Antibody Fv design against a bacterial ABM domain-containing protein

The antibody covers a mostly helical face of a bacterial ABM domain-containing protein, along with neighbouring loops and strands. This surface runs from an acidic, polar patch across exposed aromatic side chains to a lysine-bearing rim.

Target sequence: MLVRIVKMSFEPTKIEEFLANFETVKEKIRNFEGCNFLELYRDQNTTNIFFTYSYWNSEDDLNNYRHSDLFNSVWAKTKPMFNAKPEAWSVDKIASLK

Starting Fv: VH: EVQLVQSGAEVKKPGSSVKVSCKASGGSSDSLNASWVRQAPGQGLEWMGGILLIFDETNYAQKFQGRVTITADESTSTAYMELSSLRSEDTAVYYCARPFEEDGPFKISWGQGTLVTVSS VL: NFMLTQPHSVSESPGKTVTISCTRSSGSIGRNDVYWYQQRPGSAPTTVIYRNNKRPSGVPDRFSGSIDSSSNSASLTISGLKTEDEADYYCQSYGNSPTELVFGGGTKLTVL

Co-folded model of the target and the binder:
């Protein structure tokens, strides 16, 4: 199980456009082969900062997504909306508590 | 219609470095990554490394780890590959390969190649 | 990681059909999309097939690609061979990292 964390910082005037675009693609991403989980978070204080958390069966599954037309089209459309370079981490889940 | 134009041929001495550029022009010049592939005389295509531009995420072939540095300048639509500690076996044509979205699915475009000759 | 194996050379007469194989060493051939490139002497590679079986604009429909899971291989098929098809052909899949390209060893096509 691979956890993918992405941090994005948006131009404040682009946030509504980003959220509208996310609504159109979120199901396609969630249903991509090997994706088990997808959530979007927004920082409560610095409200132009957003995070996605996604779970993938393997790094190969994540990389198949990252080579896909879906990934390329989503990120090409989203990239002009950023006010800072996004950051991402691929991490192992070391512990999980209910 | 996207064209990838690479920097010109270079002759280098062993132990030196070379930096090859790859500029995208024409059509839509936005690209999500750039890969560098070399071809020694009479040999096949060998992947050296690449960069995923959105995250500045670089990946290098193990063979070149520590000698290759791949960077990009998005303002000029240019990717760069620098290979250090050159040896005679690094004599090759160096290609950039960059995907561009055209009418739906993206298409990989290749640069014209840059001959790097390493000789004493 | 995995390797892609191609025959070193193939030959066929003009007007005939040739198939170039690309066999994956580990994992399923269908796991990663397969690309095919044509390279003429002294020239850069050009894409003739992407995502297993799709042709870029400008590539003749006599070029086709396929996947065979039973032999764990991809194939490039060129029908109605022309002398201009004489070139080196490479298959390629994405590897374990986001930008990694895994190439086959290449196949020299001779049109006799």

All structures and effects on binding are computed rather than measured, so they may be mistaken. HC and LC mark the antibody's heavy and light chains, and residues without a prefix belong to the target. Numbering is sequential along each chain. Each mutant is made from and compared with the baseline, the best design so far.

1. HC E57D + HC F106N + LC R51N ranks worse than the starting design. In the baseline, HC Glu57 forms a salt bridge with Arg66, LC Arg51 forms one with Asp69, and HC Phe106 rests against Asn72. The mutant cannot be placed reliably, so its contacts are unknown. Its shorter side chains may fail to reach these partners, but no single substitution can be blamed.

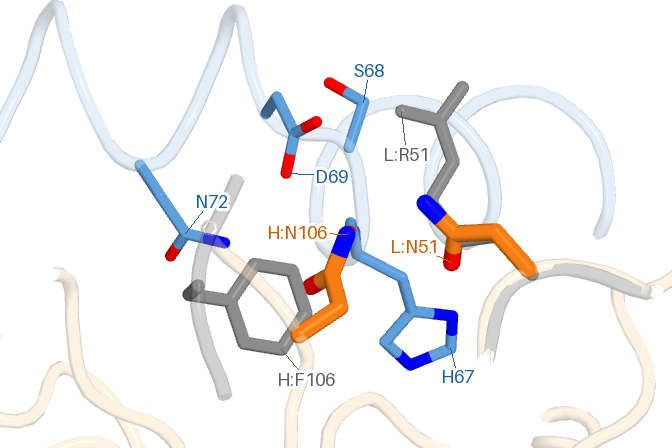
HC F106N and LC R51N, overlaid on the baseline pose, with old side chains in gray, new ones in orange and target His67, Ser68, Asp69 and Asn72 in blue. Only one of the repeated predictions is pictured each time, with dashes for its possible hydrogen bonds; a bond that most other predictions lack is treated as absent in the text.

2. HC F106N + LC R51Y is predicted to bind worse. HC Asn106 makes no lasting contact where the phenyl ring met Asn72. LC Tyr51 still lies against Asp69 and hydrogen-bonds to the His67 backbone, but a neutral ring cannot keep the salt bridge. Losing either the aromatic packing or the charge pair could account for the decline.

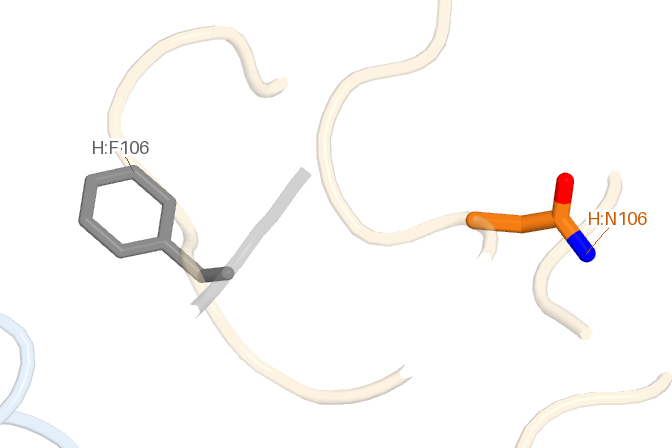
HC F106N, with the old binder overlaid on the new pose and no target residue near enough to draw.

3. With HC L32I + HC L52Y + HC I54L, predicted affinity decreases sharply. Baseline HC Ile54 sits among Trp75, Lys79, Phe82 and Pro86, HC Leu32 meets Asn72, and HC Leu52 grazes Arg66 and Phe71. No dependable pose emerges for the mutant. Altered branching or the added ring may spoil the fit, even though the side chains remain largely hydrophobic.

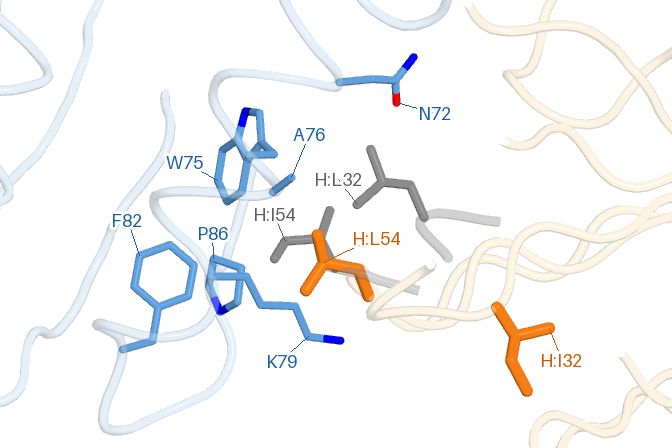
HC I54L and HC L32I beside Asn72, Trp75, Ala76, Lys79, Phe82 and Pro86.

4. HC L32Y + HC I54Y ranks far worse. Tyrosines replace the aliphatic side chains facing Asn72 and the Trp75 patch, and the binding mode becomes uncertain. The rings may be too bulky to fit together, though there are no reliable contacts to confirm this. The starting design remains the baseline.

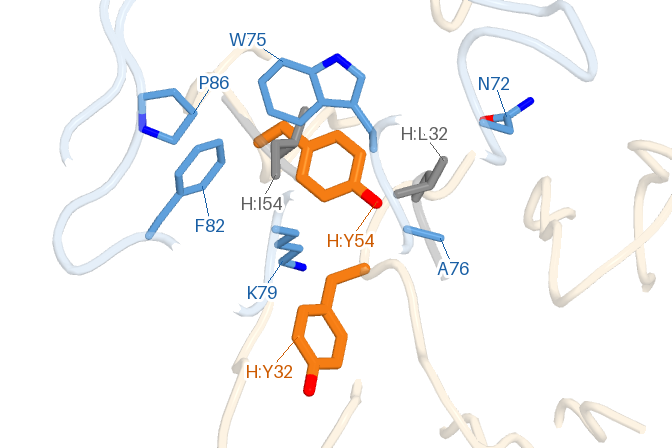
HC I54Y and HC L32Y near Asn72, Trp75, Lys79, Phe82 and Pro86.

5. HC N33H + HC L53E + HC F100L is predicted to be beneficial and becomes the baseline. In CDR-H1, HC Asn33 has no stable partner, whereas HC His33 hydrogen-bonds to the Arg66 backbone and leans on Phe71. HC Glu53 keeps the main-chain bond to Lys85, and neither residue at HC position 100 steadily touches the target. Histidine, a ring that can both pack and hydrogen-bond, offers the most visible explanation, but the added negative charge near the lysines could also help.

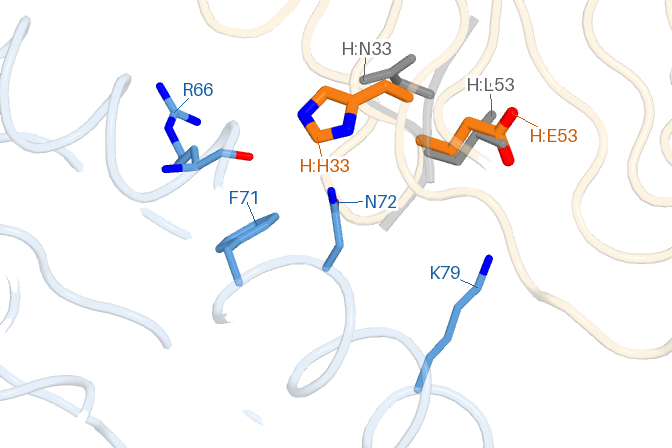
HC L53E and HC N33H with Arg66, Phe71, Asn72 and Lys79.

6. Predicted affinity increases with HC F106W + LC P98S, and both are carried forward. By now HC Phe106 in CDR-H3 lies along Asp69, Asn72 and Ser73. Tryptophan keeps these contacts, extends to Ala76 and adds a hydrogen bond to Ser73, as suits a larger ring with an NH donor. LC Ser98 retains the main-chain bond to His67 but gives up proline's packing against Arg66. The indole plausibly supplies the gain, although it is not tested alone.

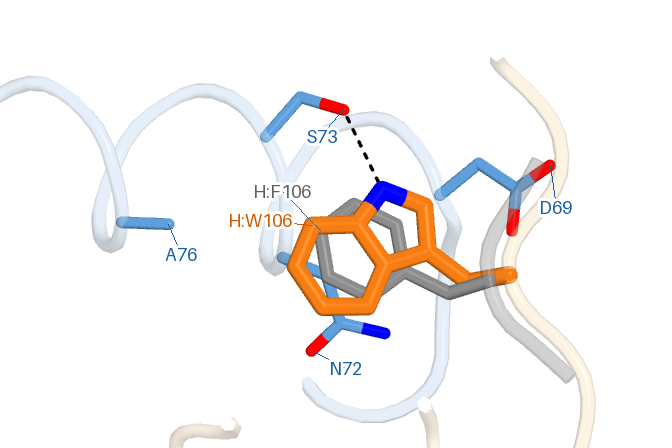
HC F106W alongside Asp69, Asn72, Ser73 and Ala76.

7. HC L32P + LC S98P is predicted to be neutral, so the baseline stands. HC Pro32 keeps leucine's contacts with Phe71 and Asn72 but falls short of Trp75, while LC Pro98 regains Arg66. The loss and gain may cancel, or both may matter little.

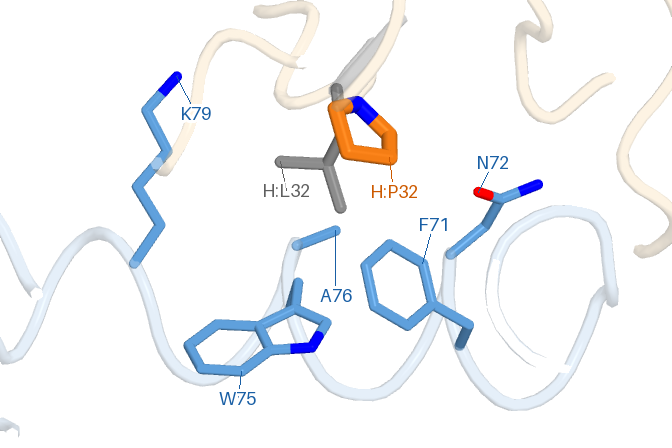
HC L32P with Phe71, Asn72, Trp75, Ala76 and Lys79.

8. LC S97G leaves predicted affinity about the same and is not kept. This CDR-L3 serine only brushes Asn63 and His67, and glycine bonds to His67 through its main chain. Elsewhere, HC Glu57 gains a salt bridge to Arg4 and LC Arg51 loses contact with Ser68. The serine side chain appears dispensable.

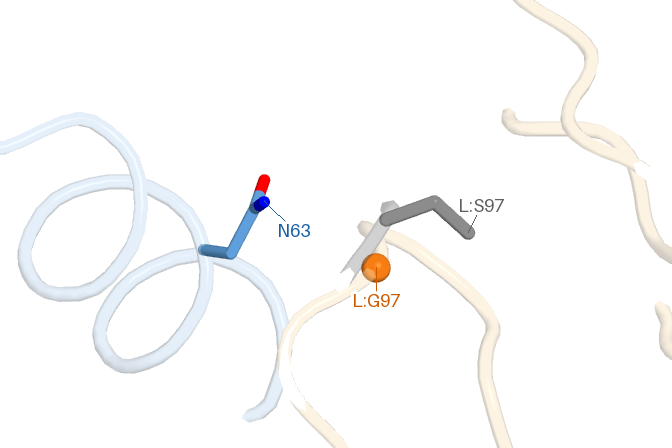
LC S97G next to Asn63.

9. HC P99L is predicted to bind better and joins the baseline. The CDR-H3 proline hardly reaches Asn72, whereas leucine packs against His67. Other contacts appear too: HC His33 packs against Arg66, HC Glu57 pairs with Arg4, and LC Arg31 lies against Asp60. The gain belongs to this lone substitution, and may come from its longer hydrophobic side chain, from releasing proline's constraint on the loop, or both.

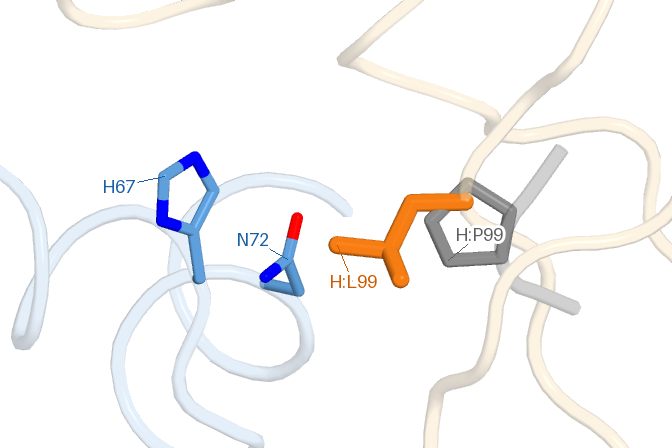
HC P99L with His67 and Asn72.

10. LC D33P is predicted to be deleterious. Neither residue at this CDR-L1 position holds a target contact, yet HC Leu32 loses Trp75, and HC His33 loses its hydrogen bond and packing with Arg66. The effect looks indirect: proline may reshape the loop and shift how the Fv sits.

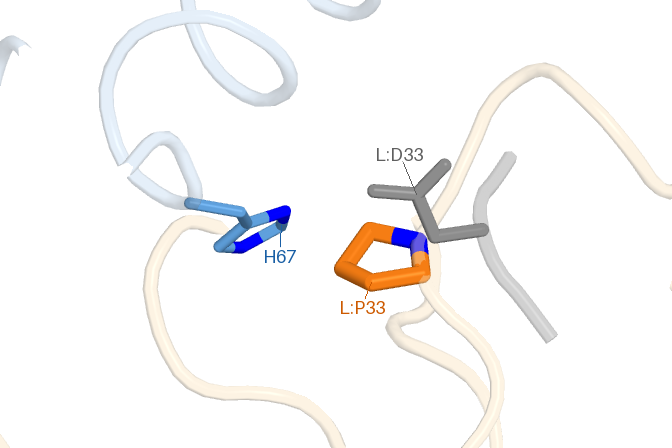
LC D33P near His67.

11. Predicted affinity decreases with LC R31G. The CDR-L1 arginine forms salt bridges with Asp60 and Asp61, while glycine retains only the main-chain bond to Asn64. Hydrogen bonds from LC Asn32 to Asn64 and LC Ser98 to His67 also disappear, and a new one from LC Gly95 to Asn63 does not compensate. This suggests that the acidic patch favors a positive partner.

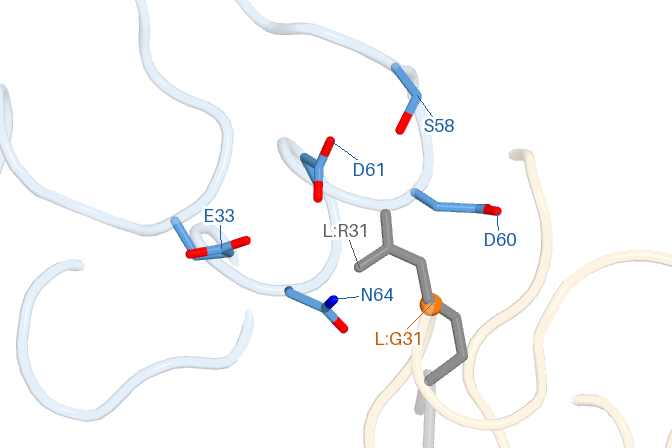
LC R31G with target Glu33, Ser58, Asp60, Asp61 and Asn64.

12. HC E53A + LC R31K + LC G95I is predicted to bind far worse. LC Lys31 pairs with Asp60 but lacks arginine's links to Asp61 and Asn64, perhaps because an amine spans less than a guanidinium group. HC Ala53 preserves the main-chain bond to Lys85. LC Ile95, like the glycine before it, only skims the target, but its bulk could distort CDR-L3, where LC Ser97 loses its bond to Asn63. These contributions cannot be separated.

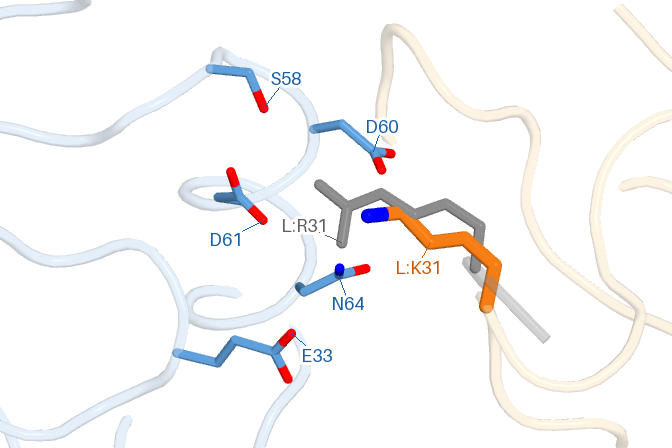
LC R31K beside target Glu33, Ser58, Asp60, Asp61 and Asn64.

13. HC H33E + HC I54Y + LC N96S ranks worse. HC Glu33 turns to His67, abandoning histidine's contacts with Arg66 and Asn72. HC Tyr54 still meets Trp75 and Lys79 but loses Phe82, Pro86 and the main-chain bond to Lys85. LC Ser96 keeps the main-chain bond to Asn63, making the HC substitutions the likelier causes.

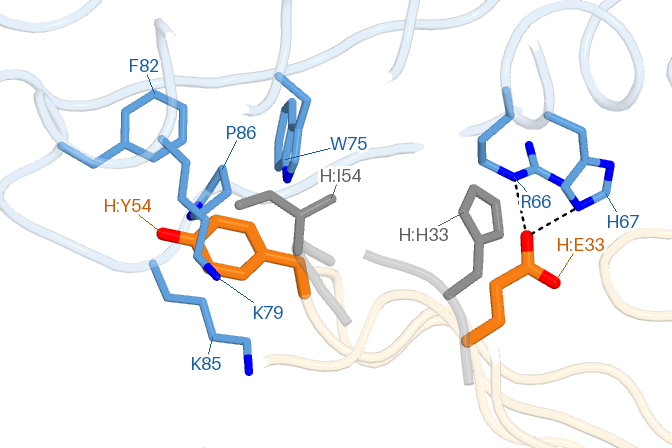
HC I54Y and HC H33E with Arg66, His67, Trp75, Lys79, Phe82, Lys85 and Pro86.

14. For HC D30A + HC P105N + LC Y94N, predicted affinity decreases. Each position keeps its partner: HC Ala30 touches Ala76, HC Asn105 grazes Asp69, and LC Asn94 meets His67. These contacts do not explain the result. Losses elsewhere, including the HC Ile54 bond to Lys85, may reflect a shifted fit, though other contacts are gained.

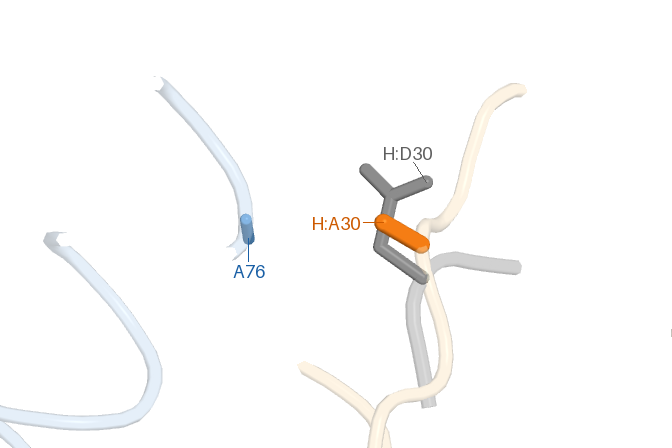
HC D30A next to Ala76.

15. HC D30Y + HC L52G + HC I54T is predicted to be strongly deleterious. HC Gly52 loses leucine's packing against Phe71, and HC Thr54 keeps only Trp75 from isoleucine's partners. HC Tyr30 trades Ala76 for Trp75 and Lys79, while HC His33 lets go of Arg66. Removing nonpolar surface from CDR-H2 probably leaves the aromatic patch poorly covered.

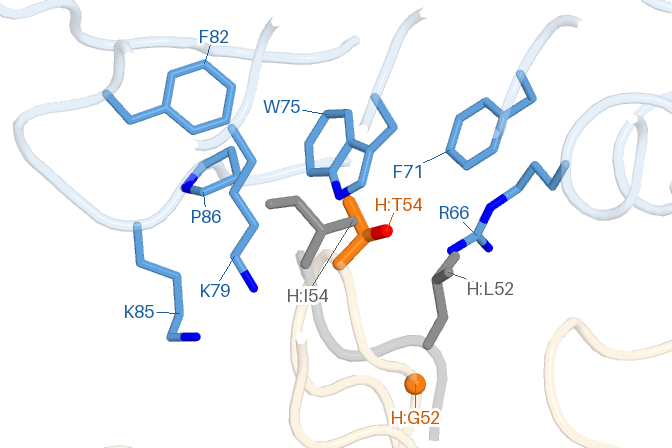
HC I54T and HC L52G with Arg66, Phe71, Trp75, Lys79, Phe82, Lys85 and Pro86.

16. HC E53L + HC W106F + LC S98P, which restores the starting residues at these positions, ranks worse. HC Leu53 and LC Pro98 make the same contacts as their baseline counterparts. HC Phe106 still covers Asn72, Ser73 and Ala76 but loses Asp69 and the hydrogen bond to Ser73. Together with mutant 6, this supports a preference for tryptophan without isolating it.

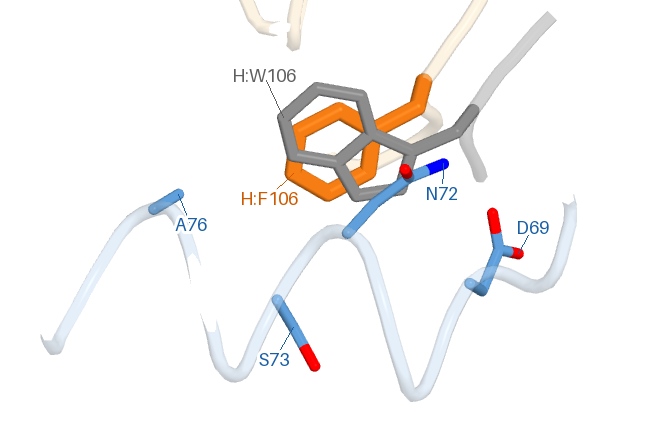
HC W106F alongside Asp69, Asn72, Ser73 and Ala76.

The best design is mutant 9, which carries HC N33H + HC L53E + HC P99L + HC F100L + HC F106W + LC P98S. It ranks far better than the start, and its interface is modelled with confidence.

Final Fv: VH: EVQLVQSGAEVKKPGSSVKVSCKASGGSSDSLHASWVRQAPGQGLEWMGGILEIFDETNYAQKFQGRVTITADESTSTAYMELSSLRSEDTAVYYCARLLEEDGPWKISWGQGTLVTVSS VL: NFMLTQPHSVSESPGKTVTISCTRSSGSIGRNDVYWYQQRPGSAPTTVIYRNNKRPSGVPDRFSGSIDSSSNSASLTISGLKTEDEADYYCQSYGNSSTELVFGGGTKLTVL

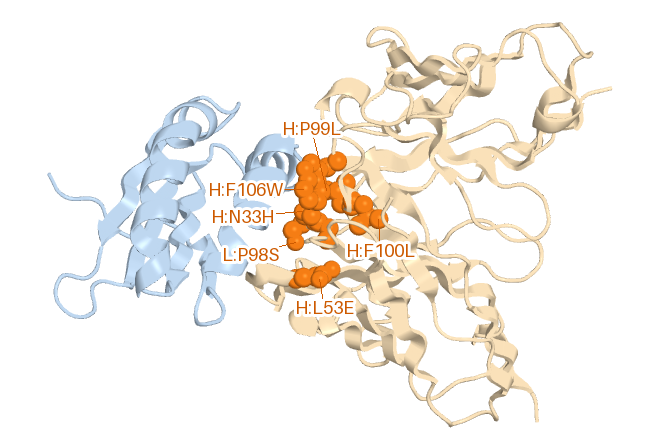
The final complex, with the target in pale blue, the Fv in pale orange and side chains that differ from the start as orange spheres.

The predictions favor a hydrophobic CDR-H2 over the target's nonpolar patch: HC Leu52 on Phe71, HC Ile54 among Trp75, Lys79, Phe82 and Pro86, and HC Phe55, never varied, reaching Val6 and Ala88. Along the helical face they favor leucine at HC 99 against His67 and, on evidence from combined substitutions, hydrogen-bonding rings: histidine at HC 33 for Arg66 and Asn72, and tryptophan at HC 106 for Asp69 through Ala76.

Complementary charges surround this core. LC Arg31, facing Asp60 and Asp61, has the most direct support. The model also pairs LC Arg51 with Asp69, HC Glu57 with Arg4 and Arg66, and the untested HC Asp56 and HC Glu74 with the lysine rim. The predictions argue against glycine at LC 31 and proline at LC 33. More tentatively, they disfavor shortening or neutralizing the salt-bridging side chains and replacing HC Ile54, since every mutant with leucine, tyrosine or threonine there ranks worse, though always alongside other substitutions.